# Mutating a nanobody against a Pseudomonas SMI1/KNR4 family protein

The surface this nanobody covers on its target, an SMI1/KNR4 family protein from Pseudomonas, is mostly helical. Hydrophobic side chains lie beside polar and acidic ones, with loop and strand residues completing the site.

Target sequence: MSREFFKSIAGEEFFCVGSDILGYSLEDLERIERLYDVRISGQLKSFLLEMGRSDGGLIGDSIIQLYRPSWRIRAHLLFQVDFFSQMQESGNYVFLNKPFVLAWISETQYYFVQTLLADDAIYHYDSNVESVVKTRWDICCFMKSLVSERVGDMKVGVVGNLLEI

Starting nanobody: EVQLVESGGGVVQPGRSLRLSCAASGFTISDYIVHWVRQAPGKGLEWIGNIKDNGKENYNPSLKSLVTISRDDSTNTLYLQMNSLRAEDTAIYYCARRERGDPDKHYWGKGTLVTVSS

Predicted complex (target, then binder):
């Protein structure tokens, strides 16, 4: 109902798309924590509750892979664990504090949070050079930057589900 | 046709060891990253580990002391060795892979049931 996280990243002109925005229930978040071995708190919790399944077309599934409608639980799981194992292989162990990838761009750029740290910080892994950078963004600012790059490019919202079999 | 077929499940006593097999057909197993994943009754999927096309093995840190993944390229077969089995290791065990360059394509076996009970 109250969508404070969504309102903080979208301009008021986008509030009318609220019927197309879809999140998870609290029970769903508990299932996500167990399945993906993550801790959901802070801005990640707000994001998943308010718009974790669909953003109504605001950013879209070409960037936020969580929204991909053809991905079911098995695809999402393999994606997250493939990321985890890439990080192990590249020696980036210090960033494996229950990581969770929120965005995947050009198949080489991964944007993730370290959910065990509970600091909402966005980290960037570039698989071409196998390095991680702590970005200047928290989740809110990261989403704002994605929205600003897509002004005037509203798309029909797609709906994802991290728990669909 | 890509297929993955798990075998080697069954009833086993606590403390014993068990080796599961995943026979691959329709692709060369050494060309792909192949995973082991399990699902306990009433629970979600739990990633166990994988073996990469270059032969490197990666594991779920909570399970790494209990399991070993290996591959026999001559028989196109993936293995999961499990040691010191406990009741909480009761699950359906799957092998799975993704298509390179196509994140929407993935293949899973039907699974093999392991029941750890006295």
């Amino acid at each position: 109902m109250s969508r404070e996280f969504f309102k903080s990243i979208a301009g008021e002109e986008f509030f009318c798309v609220g019927s197309d925005i879809l999140g998870y229930s609290l029970e769903d978040l508990e299932r996500i924590e167990r399945l993906y071995d993550v801790r959901i708190s802070g801005q990640l919790k707000s994001f998943l509750l308010e718009m974790g399944r669909s953003d109504g077309g605001l950013i879209g599934d070409s960037i936020i892979q969580l929204y991909r409608p053809s991905w079911r639980i098995r695809a999402h799981l393999l994606f997250q664990v493939d990321f985890f194992s890439q990080m192990q292989e590249s020696g980036n162990y210090v960033f494996l504090n229950k990581p969770f990838v929120l965005a995947w761009i050009s198949e080489t750029q991964y944007y993730f949070v370290q959910t065990l740290l509970a600091d909402d910080a966005i980290y960037h892994y570039d698989s071409n050079v196998e390095s991680v950078v702590k970005t200047r963004w928290d989740i809110c600012c990261f989403m704002k930057s994605l929205v600003s790059e897509r002004v005037g490019d509203m798309k029909v919202g797609v709906v994802g589900n991290l728990l669909e079999i | 046709e890509v297929q993955l077929v798990e075998s080697g499940g069954g009833v086993v006593q606590p403390g014993r060891s068990l080796r599961l097999s995943c026979a691959a057909s329709g692709f060369t197993i050494s060309d792909y990253i192949v995973h082991w994943v399990r699902q306990a009754p009433g629970k979600g999927l739990e990633w166990i580990g994988n073996i990469k096309d270059n032969g490197k093995e990666n594991y779920n840190p909570s399970l790494k002391s209990l399991v070993t993944i290996s591959r026999d390229d001559s028989t196109n077969t993936l293995y999961l060795q499990m040691n010191s089995l406990r009741a909480e290791d009761t699950a359906i065990y799957y092998c799975a892979r993704r298509e390179r360059g196509d994140p929407d394509k993935h293949y899973w076996g039907k699974g093999t049931l392991v029941t750890v009970s006295s």

Numbering runs sequentially along each chain, without an antibody scheme. At the start, the binder's CDR2 meets target Ser85, Gln88 and Glu89, while CDR1 and CDR3 converge on target Leu78 and Asp82. Framework residues cover hydrophobic surface that includes target Leu77, Val81 and Phe84.

All structures and binding outcomes here are computational estimates, and none has been measured.

## N50L

What happens when leucine replaces a similarly sized asparagine in CDR2?

Result: The mutant is predicted to bind more weakly. Binder Asn50 hydrogen-bonds to target Ser85, which leucine's side chain cannot do. That loss is a plausible cause, but the mutant cannot be placed reliably on the target. The starting sequence remains the working design.

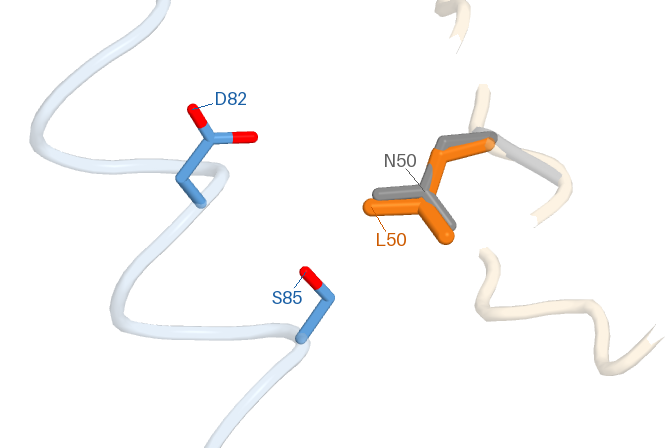
N50L, laid onto the earlier design's pose, with the old side chain gray, the new one orange, and target Asp82 and Ser85 blue. Throughout, dashed lines are the polar contacts of just the one model drawn; the description keeps to bonds found in a majority of the models.

## N58H+K105T

How does a histidine in CDR2 fare alongside a threonine in CDR3?

Result: The predicted effect is strongly positive. Binder Asn58 rests against target Ser85, whereas the larger His58 also reaches Gln88 and Glu89. Binder position 105 makes no consistent contact before or after, and binder Asp104 loses its hydrogen bond to target Ser70. Histidine's broader coverage may contribute, but neither mutation is tested alone. Both enter the working design.

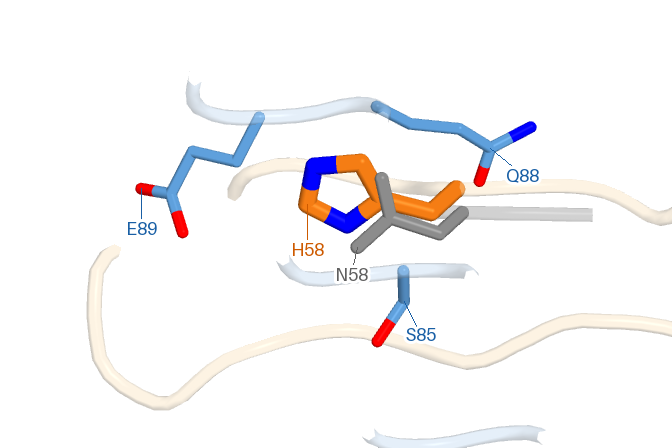
N58H with target Ser85, Gln88 and Glu89.

## H35F

What if the histidine in CDR1 becomes phenylalanine?

Result: This mutant is predicted to bind much more weakly and is set aside. Binder His35 lies against target Leu78, and the mutant has no dependable modelled placement. Histidine's compact size or polar nitrogens may matter here.

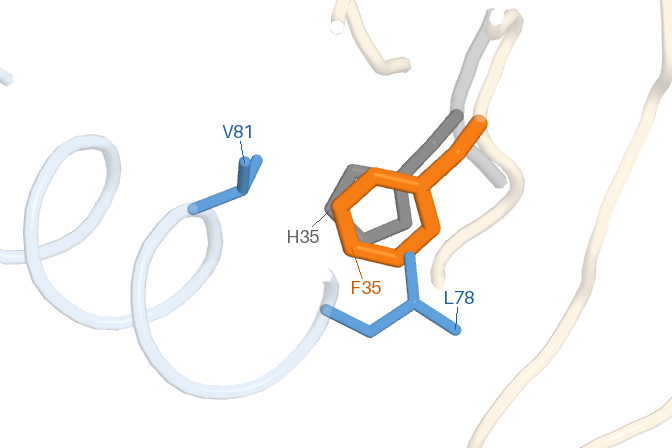
H35F with target Leu78 and Val81.

## N50S

How does serine, small and polar, do at binder position 50?

Result: The predicted effect is strongly negative, so Asn50 stays. Serine can form hydrogen bonds, but may be too short to reproduce asparagine's bond to target Ser85. This is an inference, since the mutant's binding geometry is uncertain.

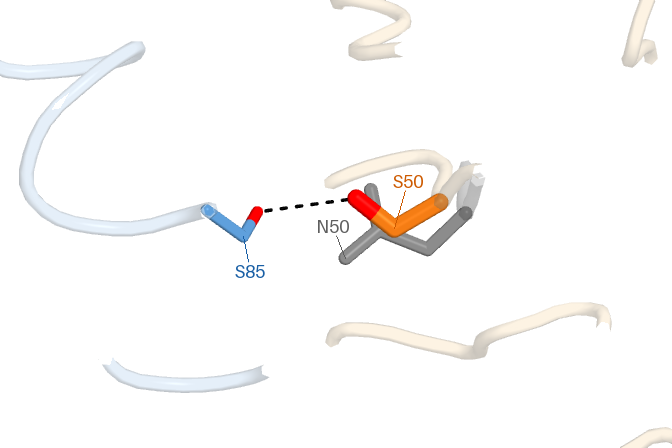
N50S with target Ser85.

## K52R

Does it matter which positive side chain occupies position 52 in CDR2?

Result: With arginine, the nanobody is predicted to bind much more tightly. Binder Lys52 forms a salt bridge with target Glu89. Arg52 instead pairs with target Asp82, hydrogen-bonds to Ser85 and touches Gln86 and Glu89. Its broad guanidinium group appears suited to spanning neighbouring helical turns. Binder Arg98 also gains contact with target Phe79, and K52R is carried forward.

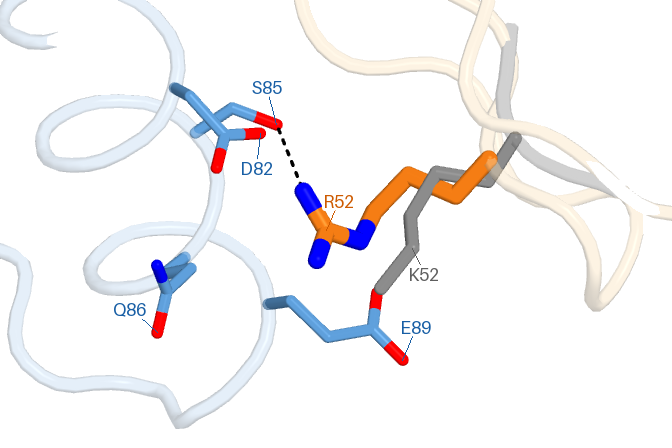
K52R with target Asp82, Ser85, Gln86 and Glu89.

## R98Q

What follows when a CDR3 arginine becomes neutral glutamine?

Result: Predicted binding is essentially unchanged. Binder Arg98 lies against target Leu78 and Phe79 and forms a salt bridge with Asp82; Gln98 touches and hydrogen-bonds to that aspartate. Binder Pro103 gains contact with target Trp71, while binder His35 loses contact with target Asp82. A neutral hydrogen bond may be an adequate substitute for the charge pair. The working design keeps Arg98.

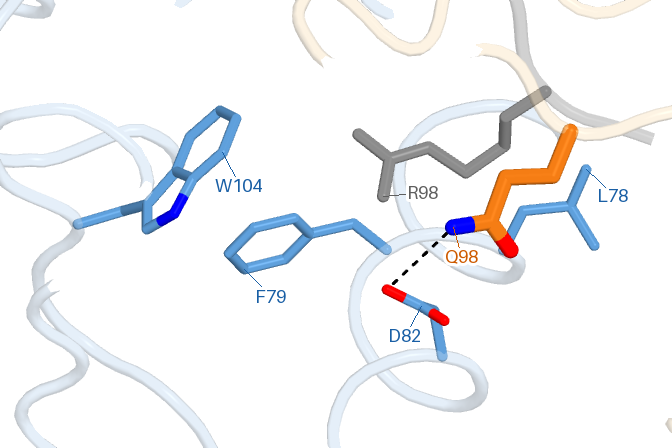
R98Q with target Leu78, Phe79, Asp82 and Trp104.

## Y59R+P103V

What comes of putting arginine in CDR2 and valine in CDR3?

Result: The pair is predicted to bind far more weakly and is dropped. In the working design, binder Tyr59 makes a backbone hydrogen bond to target Gln88, and binder Pro103 sits against target Trp104. The mutant yields no trustworthy complex. Losing the aromatic ring or proline's rigidity could alter loop shape, but their effects cannot be separated.

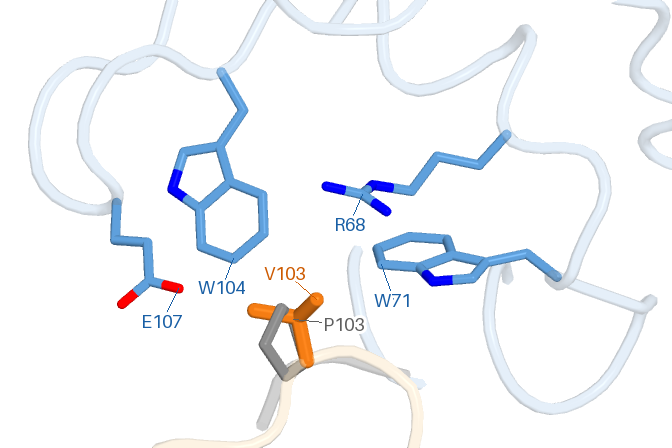
P103V with target Arg68, Trp71, Trp104 and Glu107.

## K56N

How does asparagine compare with lysine at position 56 in CDR2?

Result: The predicted effect is positive, and K56N joins the working design. Binder Lys56 forms a salt bridge with target Glu89, whereas Asn56 nestles against it and donates a hydrogen bond. The shorter side chain may give up less freedom on binding, offsetting the lost charge.

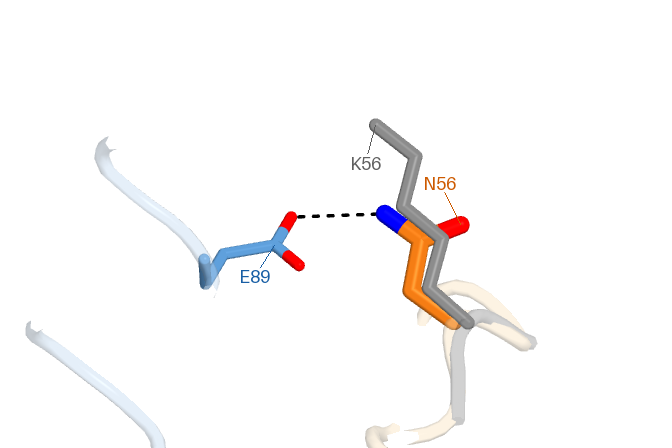
K56N with target Glu89.

## R52Y+H106W

What do large aromatic residues do at these CDR2 and CDR3 positions?

Result: Their predicted effect is strongly negative, and neither is kept. Binder Tyr52 preserves arginine's hydrogen bond to target Ser85 and contact with Glu89, adding a bond to the Gln86 backbone. Binder Trp106 touches target Ala75 and Leu78 but lacks histidine's contact with Arg74.

Binder Ala96 and Arg98 also lose target Leu78, and Arg98 loses target Phe79. Disturbed CDR3 packing may outweigh the added bond, though neither mutation alone can be blamed.

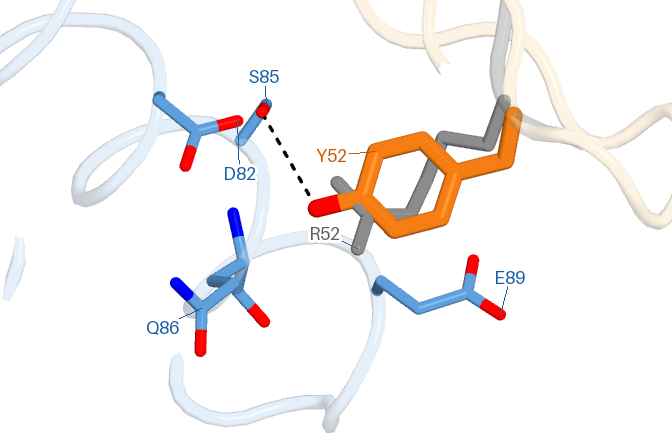
R52Y with target Asp82, Ser85, Gln86 and Glu89.

## H106F

What about phenylalanine alone at position 106 in CDR3?

Result: The mutant is predicted to bind more weakly, so His106 remains. Both rings touch target Arg74, Ala75 and Leu78, so the local contacts do not explain the difference. Binder Arg98 loses contact with target Phe79, which may indicate a shift in the loop.

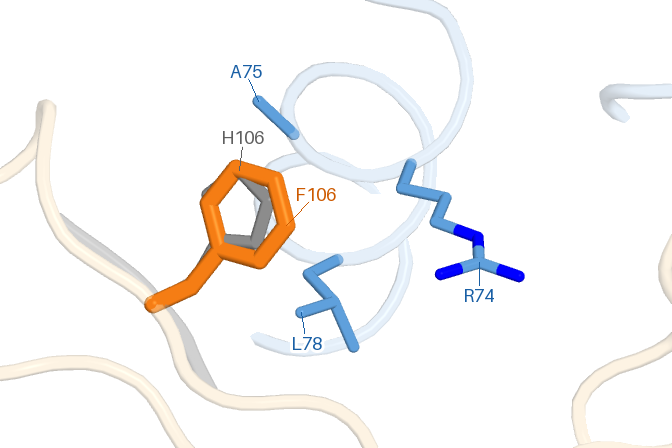
H106F with target Arg74, Ala75 and Leu78.

## R52K

With binder Asn56 in place, what happens if lysine returns to position 52?

Result: The reversal has a negative predicted effect. Binder Lys52 still touches target Glu89 but lacks arginine's hydrogen bond to Ser85, and binder His106 loses target Arg74. This again suggests that arginine engages the helix more fully, and Arg52 stays.

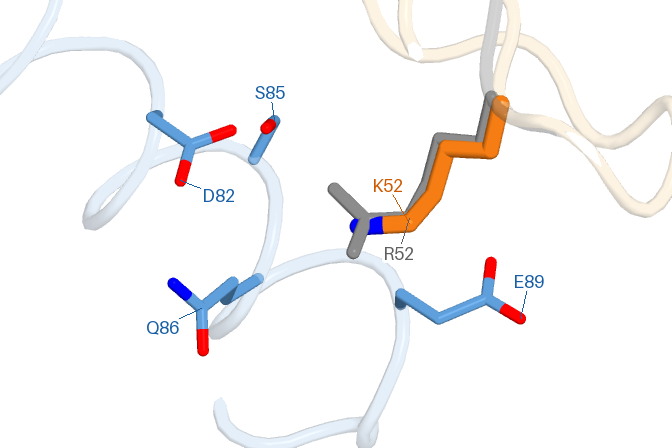
R52K with target Asp82, Ser85, Gln86 and Glu89.

## R52Y+N54D

How does CDR2 respond to tyrosine paired with aspartate?

Result: This mutant is predicted to bind much more weakly and is discarded. Binder Tyr52 touches target Ser85 and Glu89 and bonds to the Gln86 backbone, but lacks arginine's bond to Ser85. Binder Asn54 hydrogen-bonds to target Glu89, whereas Asp54 puts a negative charge beside it.

Binder His35 gains a hydrogen bond to target Asp82, while binder Arg98 and His106 lose target Phe79 and Arg74, respectively. Charge repulsion plausibly contributes, although N54D is not tested alone.

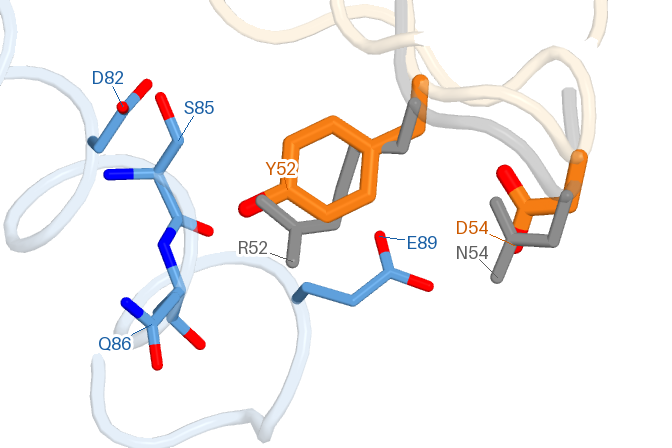
R52Y+N54D with target Asp82, Ser85, Gln86 and Glu89.

## H35I

How does a branched aliphatic side chain fare at position 35 in CDR1?

Result: The predicted effect is large and negative, so His35 is retained. Histidine contacts target Leu78, while the isoleucine mutant cannot be positioned with confidence. Taken with H35F, this suggests that hydrophobicity alone cannot replace histidine's shape and polarity.

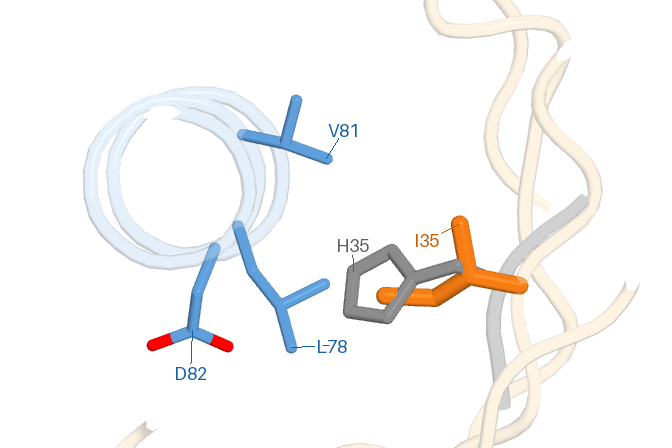
H35I with target Leu78, Val81 and Asp82.

## A96E+R98H

What if CDR3 takes on both glutamate and histidine?

Result: Together they give a mutant predicted to bind far more weakly, leaving the working design unchanged. Binder Ala96 and Arg98 both touch target Leu78, and the arginine also engages target Phe79 and Asp82. No reliable arrangement emerges for the mutant. Glutamate may sit poorly against leucine, or histidine may fall short of the aspartate.

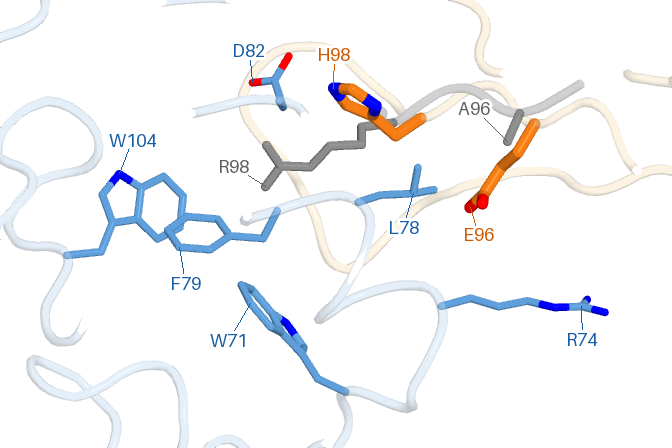
A96E+R98H with target Trp71, Arg74, Leu78, Phe79, Asp82 and Trp104.

## H58F

What happens when phenylalanine replaces the histidine in CDR2?

Result: The predicted effect is strongly negative, and His58 stays. Both rings touch target Gln88 and Glu89, and binder Phe58 adds target Ser85, but it cannot make histidine's hydrogen bond to Glu89. Binder Asn56 also loses its bond and contact with that glutamate. Binder Arg52 gains a salt bridge to it, and binder Leu45 gains contact with target Leu35, but these apparently fail to compensate.

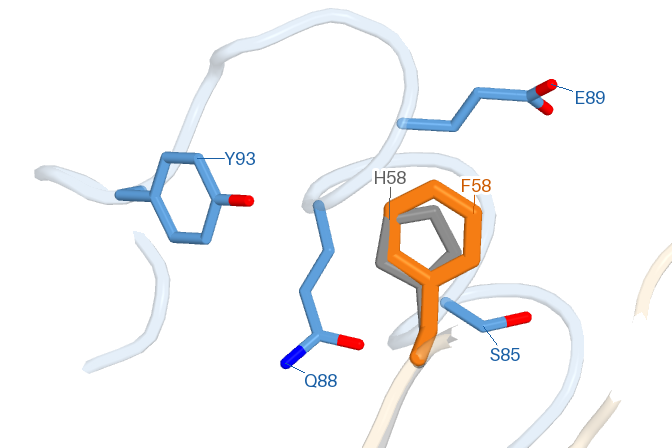
H58F with target Ser85, Gln88, Glu89 and Tyr93.

## K52R+K56N+N58H+K105T

The best design overall carries these mutations. It is predicted to bind much more tightly than the starting nanobody, and its interface is modelled with confidence.

Final sequence: EVQLVESGGGVVQPGRSLRLSCAASGFTISDYIVHWVRQAPGKGLEWIGNIRDNGNEHYNPSLKSLVTISRDDSTNTLYLQMNSLRAEDTAIYYCARRERGDPDTHYWGKGTLVTVSS

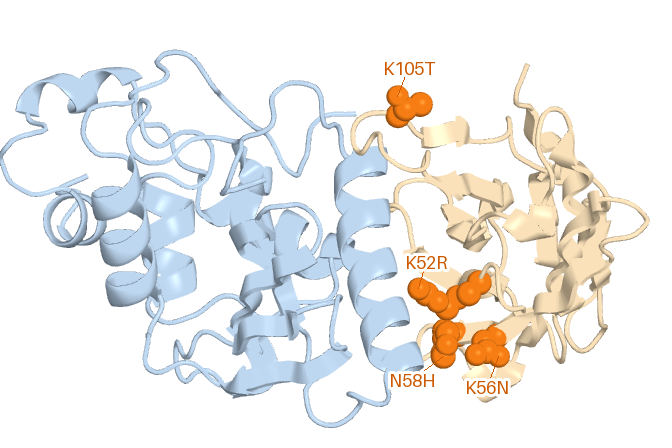
The final complex, with the target pale blue, the binder pale orange and the side chains changed by K52R+K56N+N58H+K105T as orange spheres.

## What this target wants from a binder

Around target Ser85, Gln88 and Glu89, the predictions favor hydrogen-bond donors with suitable reach: binder Asn50, Arg52, Asn54, Asn56 and His58. A salt bridge is not always preferred, since asparagine outperforms lysine at binder position 56 and glutamine roughly matches arginine at 98.

Around target Leu78, they favor keeping binder His35 and His106, alongside small Ala96 and a donor at 98 for target Asp82. Binder Pro103 covers target Trp104. The binder's framework residues Leu45, Trp47, Pro61 and Trp108 supply hydrophobic contact, though no mutant tests them.

The predictions argue against hydrophobic replacements for the binder's interface histidines, against leucine or serine at position 50 and, less certainly because the evidence comes from paired mutations, against tyrosine at 52 or acidic side chains facing target Glu89 and Leu78.